Scientist: The target is a host attachment protein from Phenylobacterium, possibly just one domain: MRILTEGTTMDVTGTTWILVADGDQARIFEERQRAGEVREVVARHMGRTGGDYPKAAAHGATVHDRAGHGQHGAGERAPHEEAEDRFLERVAESLAEPARGGVFQGLVIMAPPRALGVLRQALPKPAQALVEGSDPHECVRETAEDIRHRLRHLRAKA

The starting minibinder is: NEERIRRIERQMRFLERLIRILRRILANNPNMSGEAREAAVDAIEEAEVALLSAGAEKRRLEQ

Backbone model:
Amino acid sequence: MRILTEGTTMDVTGTTWILVADGDQARIFEERQRAGEVREVVARHMGRTGGDYPKAAAHGATVHDRAGHGQHGAGERAPHEEAEDRFLERVAESLAEPARGGVFQGLVIMAPPRALGVLRQALPKPAQALVEGSDPHECVRETAEDIRHRLRHLRAKA
Amino acid sequence: NEERIRRIERQMRFLERLIRILRRILANNPNMSGEAREAAVDAIEEAEVALLSAGAEKRRLEQ
């Protein structure tokens, strides 16, 4: 971690990315200096698409396409739930390249408990190594200022 | 540089103790007012930034 000294530029501190996600969308926020401004990296927004659904569910299966059952056995996920998990896995994988490239040096994950579990399990090693903390709350629709507030409070508890 | 380093080290120990105390206050007082909670979070953040800055200066002087 680079340390800010008096008179040095903001880039001497590590960049933190904040992944804010639920089963529907994922947003990336960036803090370039510890305790500094938090801004959204809009280009990195991701949303769940039809491609995340199982094929039968994505095509609106008919009676002859599904052998007359609409229930899932014990422990089997619903198609919508599977689509959410696939999306979250895709989000997690998208962090590999920027993590290896040194785009960020710390990662905080904010997501509802189930989504957080999927993300943490799916993170590639380069990104997993950079995780500094997590916040198990749904906040995907909040502003950058709200996310900064959450980040500050999360760090105060560490 | 020895005297300056020792002064920085004393400041760092003070900041570390302050952060520890403030974190304990937050943990032990879940019902504190919103205003008091924000003040404690602000103080922790300022102390952490100061601690990072002091650490960097100490490392510079030790080179």

Where do they meet?

Colleague: Mainly along the target's last helix, from His149 to Lys157, and at its loop residues Arg34 and Ala35. The binder's second helix supplies most contacts, helped by Arg23 on its first. All structures and binding changes here are predictions, not measurements.

Scientist: With the starting binder as the reference, what do Glu45Asp and Ala56Asn do?

Colleague: Predicted affinity decreases. Glu45 lies against target Ala35 and forms a salt bridge with Arg152, while Ala56 only grazes target Ile3. The mutant has no reliable pose; perhaps aspartate is too short, though either swap could be responsible.

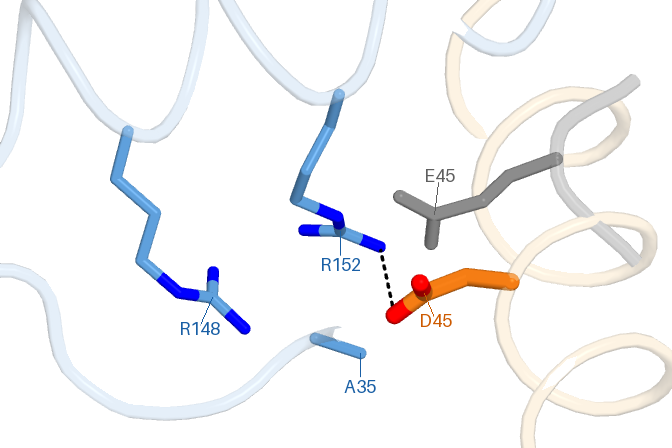
Glu45Asp, with the old side chain gray, the new one orange, and target Ala35, Arg148 and Arg152 blue. Dashes in these pictures mark polar contacts in a single prediction; the text goes by what most predictions agree on, which may be fewer bonds.

Scientist: And Glu45Thr with Leu52Arg?

Colleague: They are expected to reduce affinity sharply, and the binder's placement becomes uncertain. Threonine removes the charge facing target Arg152. Leu52 rests against target Arg34, which might repel an arginine.

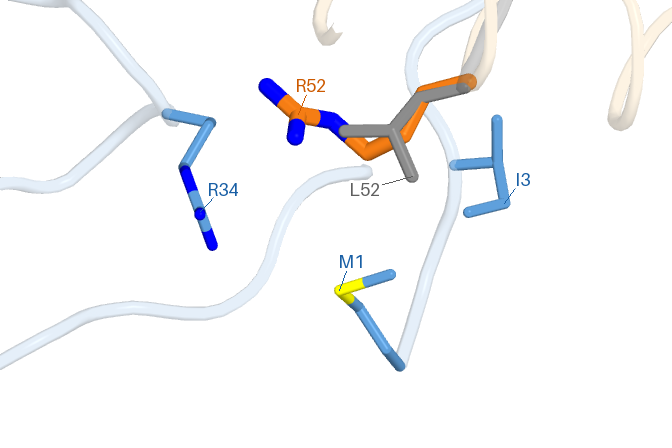
Leu52Arg, overlaid on the earlier pose, with target Met1, Ile3 and Arg34.

Scientist: What about Ser53Ala, on the second helix?

Colleague: Predicted affinity is essentially unchanged, so the reference stays. The pose shifts, but serine only brushes target Ile3 and alanine makes no lasting contact.

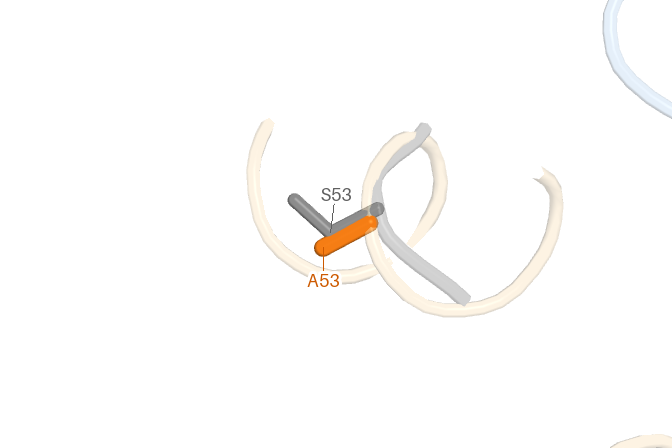
Ser53Ala, with the old binder overlaid on the new pose.

Scientist: Ile44Tyr?

Colleague: Predicted affinity increases, making this mutant the reference. Isoleucine touches target Ala156; tyrosine also lies against Arg155 and hydrogen-bonds to its backbone, which may explain the gain. As the pose shifts, binder Glu45 pairs with target Arg148, Glu48 settles against target Arg34, and Leu51 meets target Ile3. Binder Arg23 loses its hydrogen bond to Ala156.

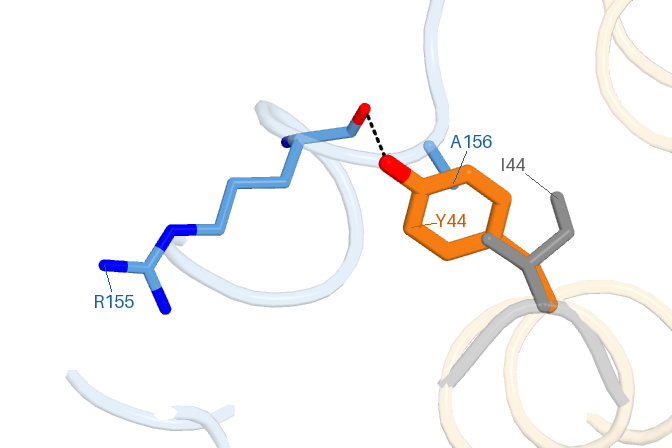
Ile44Tyr in the new pose, with target Arg155 and Ala156.

Scientist: How do Leu26Phe and Leu51Pro fare?

Colleague: Predicted affinity falls steeply, with no dependable pose. Leu26, on the first helix, contacts target Ala156, where phenylalanine may be too bulky. Proline replaces the leucine touching target Ile3 and could distort the second helix.

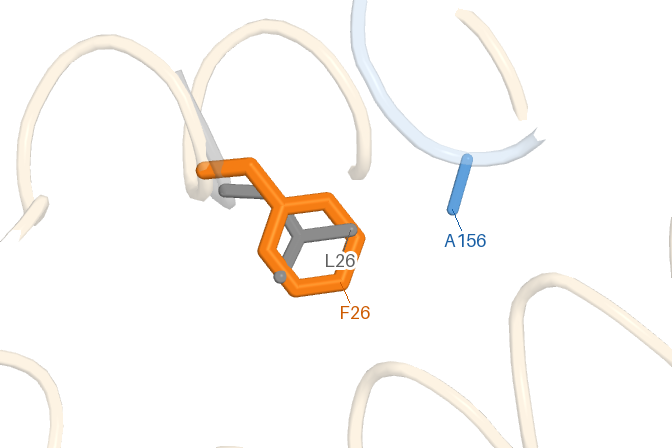
Leu26Phe, overlaid on the earlier pose, with target Ala156.

Scientist: Glu45Trp with Arg59Leu?

Colleague: A large decrease in affinity is predicted, and the new contacts are uncertain. Tryptophan cannot keep glutamate's salt bridges to target Arg148 and Arg152. That seems the likelier cause, since Arg59 hardly reaches target Met10.

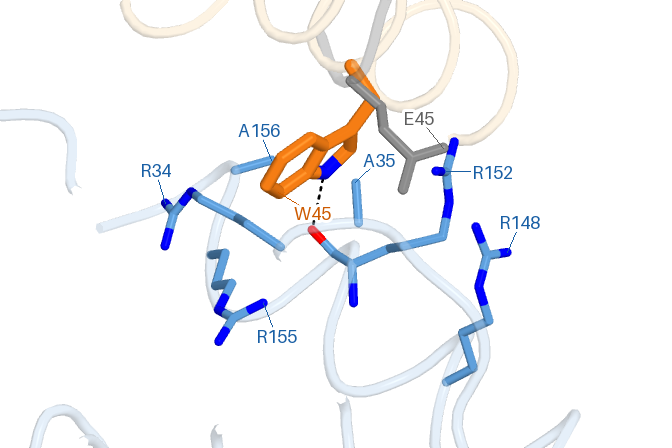
Glu45Trp among target residues including Ala35, Arg148 and Arg152.

Scientist: What happens with Leu26Ile and Glu38Ile?

Colleague: Expected affinity drops greatly, and no clear pose emerges. Isoleucine cannot reproduce Glu38's hydrogen bonds to target His149 and His153. At position 26, its different branching may fit target Ala156 poorly.

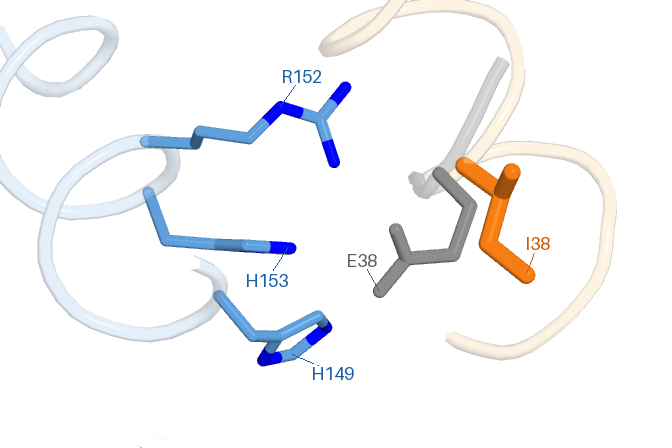
Glu38Ile, overlaid on the earlier pose, with target His149, Arg152 and His153.

Scientist: Arg20Ala and Arg37Tyr?

Colleague: These swaps are expected to reduce affinity. Position 20 has no stable target contact either way. Tyr37 keeps arginine's contact with target His153 and adds a hydrogen bond to Lys157. However, the shifted binder loses Glu45's bridge to target Arg148 and Leu51's contact with target Ile3, perhaps outweighing that bond.

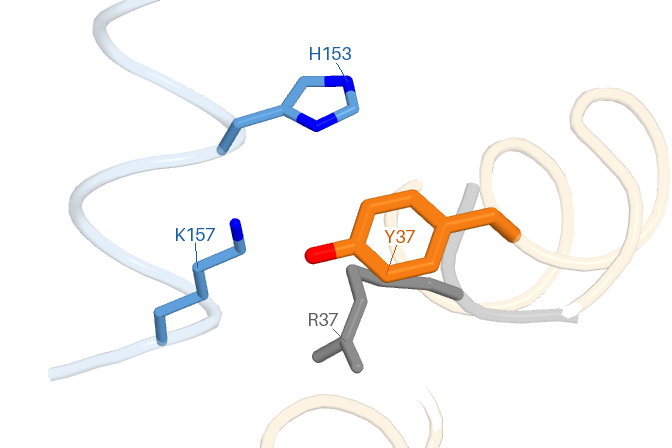
Arg37Tyr with target His153 and Lys157.

Scientist: On the first helix, what about Arg23Leu with Leu26Lys?

Colleague: Predicted affinity decreases sharply, leaving the pose unresolved. Arg23 touches target Ala158 and hydrogen-bonds to Arg155's backbone, a bond leucine's side chain cannot make. Lysine brings a charge where Leu26 makes a nonpolar contact with target Ala156.

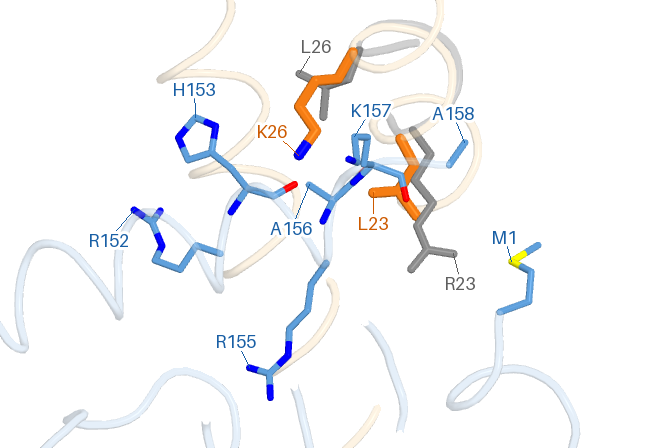
Arg23Leu and Leu26Lys, overlaid on the earlier pose, near target Arg155, Ala156 and Ala158.

Scientist: And Arg23Tyr with Tyr44Ile?

Colleague: The pair is expected to reduce affinity greatly. Both old side chains hydrogen-bond to the backbone of target Arg155, so replacing them together may release that anchor. No trustworthy pose is available to confirm it.

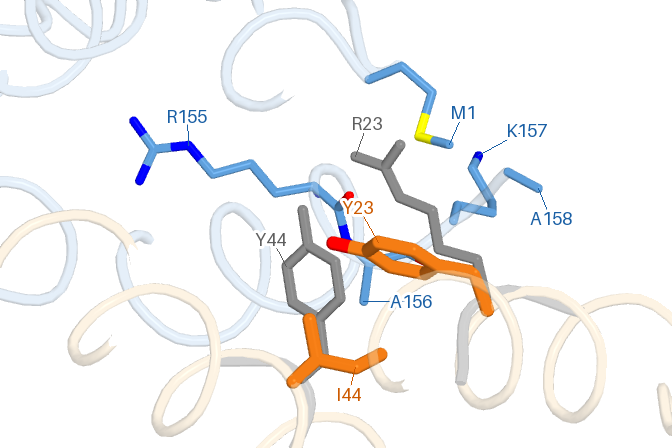
Arg23Tyr and Tyr44Ile, overlaid on the earlier pose, near target Arg155, Ala156 and Ala158.

Scientist: Ile19Val and Leu52Ala?

Colleague: Modelled affinity is far lower, with no settled placement. Ile19 has no steady target partner, whereas Leu52 nestles against target Ile3, Thr13 and Arg34. Alanine is probably too small for that patch, though valine could also affect the binder's fold.

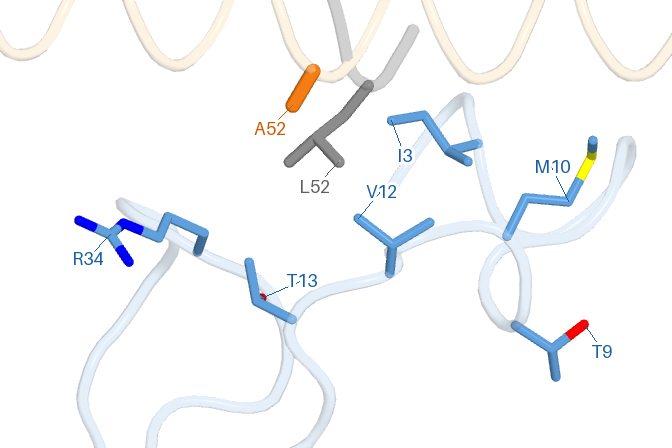
Leu52Ala among target residues including Ile3, Thr13 and Arg34.

Scientist: What does Glu48Gln do alone?

Colleague: It causes a large decrease in predicted affinity. Glu48 touches target Ile3 and forms a salt bridge with Arg34. Glutamine is similar in size but neutral, so this reference appears to depend on the charge. The mutant's own contacts are uncertain.

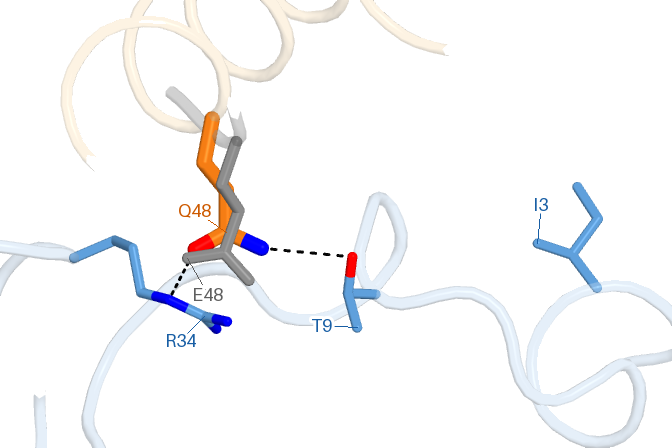
Glu48Gln with target Ile3, Thr9 and Arg34.

Scientist: Glu38His with Arg59Ala?

Colleague: Predicted affinity drops steeply, and the binder cannot be placed reliably. Histidine may fail to replace glutamate's hydrogen bonds to target His149 and His153. Arg59 has only a marginal contact with target Met10 to lose.

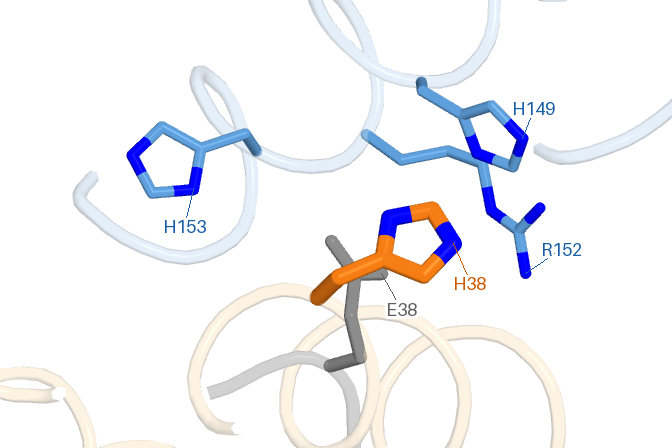
Glu38His with target His149, Arg152 and His153.

Scientist: And Glu38His with Leu51Glu?

Colleague: This is also expected to reduce affinity greatly, again without a clear pose. Glutamate puts a charge where Leu51 meets the target's nonpolar Ile3. The shared Glu38His is a suspect, but neither mutant isolates it.

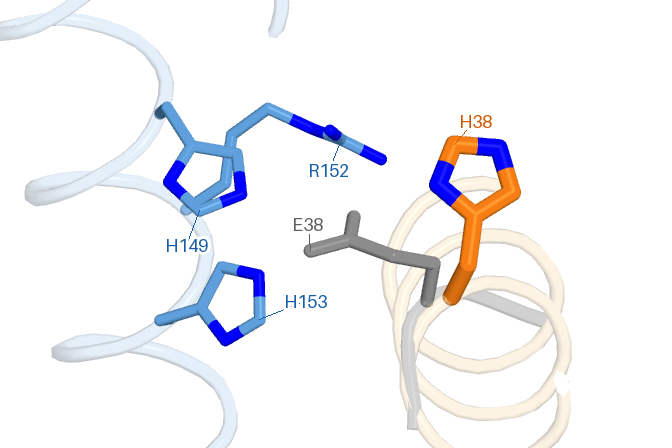
Glu38His, overlaid on the earlier pose, with target His149, Arg152 and His153.

Scientist: What about Arg37Glu with Tyr44Ile?

Colleague: Predicted affinity increases, and this becomes the reference. Glu37 still touches target His153 and gains a salt bridge with Lys157. Ile44 keeps only target Ala156. The contacts gained with tyrosine disappear, while binder Arg23 regains its bond to Ala156's backbone. This mutant differs from the start only by Arg37Glu, so that swap accounts for its advantage over the start, plausibly by turning repulsion from Lys157 into attraction.

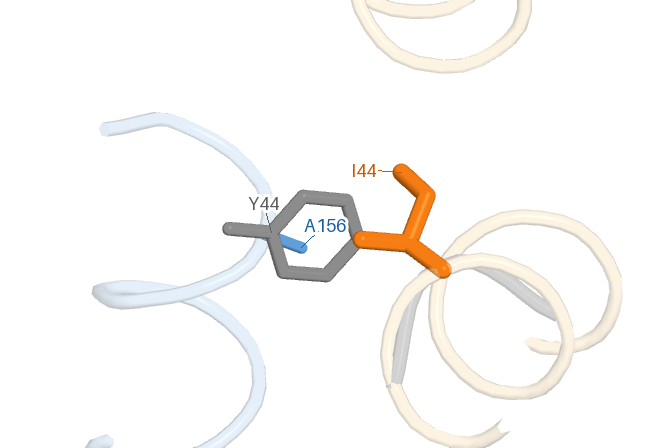
Tyr44Ile in the new pose, with target Ala156.

Scientist: Arg23Leu with Leu26Phe?

Colleague: Affinity is predicted to decrease sharply, and the pose is doubtful. Leucine gives up Arg23's hydrogen bonds to the backbone of target Arg155 and Ala156, and phenylalanine may crowd Leu26's spot against Ala156.

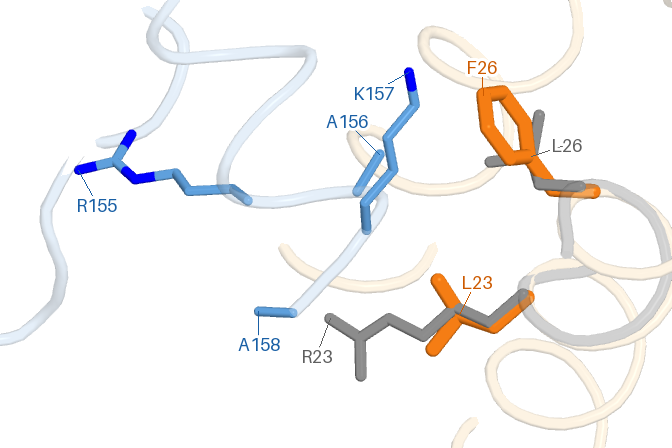
Arg23Leu and Leu26Phe, overlaid on the earlier pose, with target Arg155 through Ala158.

Scientist: And Asp42Ser with Glu48Gln?

Colleague: Together they are expected to enhance affinity, and both enter the reference. Salt bridges become hydrogen bonds: Ser42 to target Arg152, and Gln48 to target Arg34. In the shifted pose, Gln48 also bonds to the backbone of target Arg155. Tyr44 bonds to that backbone in the earlier reference, which might explain why glutamine fares differently there. Positions 37 and 42 differ too, so the cause remains open.

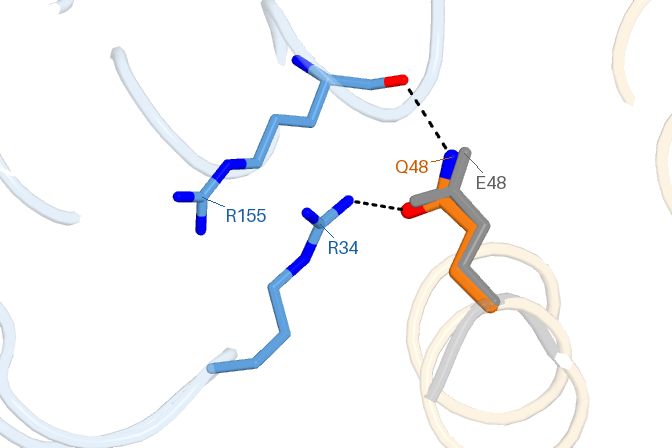
Glu48Gln in the new pose, with target Arg34 and Arg155.

Scientist: What about Asn31Gly, in the binder's loop?

Colleague: Predicted affinity holds about level, so the swap is not kept. The pose moves, but neither residue consistently touches the target.

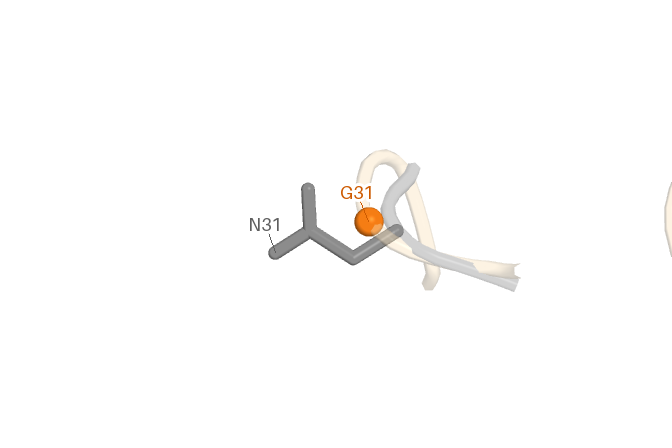
Asn31Gly, with the old binder overlaid on the new pose.

Scientist: Which design is best overall?

Colleague: The one carrying Arg37Glu, Asp42Ser and Glu48Gln, with a confidently modelled interface and far higher predicted affinity than the start: NEERIRRIERQMRFLERLIRILRRILANNPNMSGEAEEAAVSAIEEAQVALLSAGAEKRRLEQ

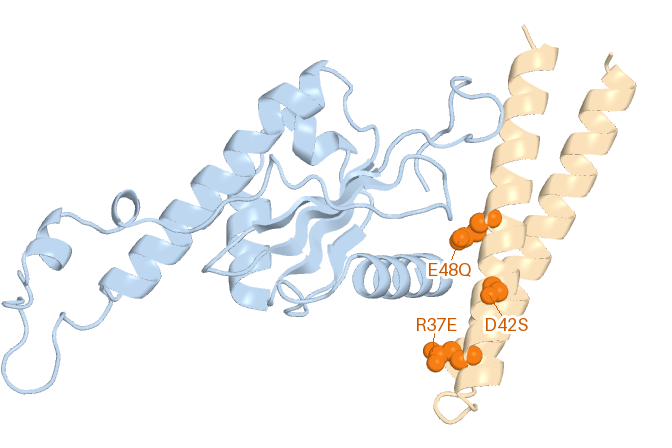
The final complex, with the target pale blue, the binder pale orange and the changed side chains as orange spheres.

Scientist: So what does this target want from a binder?

Colleague: The predictions favor glutamates facing its basic helix: binder Glu37 for target Lys157, Glu38 for Arg152 and His153, and Glu45 for Arg152. They also favor hydrogen-bond donors, binder Arg23 and Gln48, reaching the backbone around target Arg155. Nonpolar contacts complete the fit, with binder Val41 and Ile44 at target Ala156, and Leu52 at target Thr13 and Arg34. Neutral polar residues at 42 and 48 work together in this setting, though Glu48Gln alone is disfavored beside Tyr44.

The predictions discourage replacing binder Arg23, Leu26, Glu38, Glu45 or Leu52, or putting proline or glutamate at 51. Those warnings come from paired swaps, so each residue's share is an inference.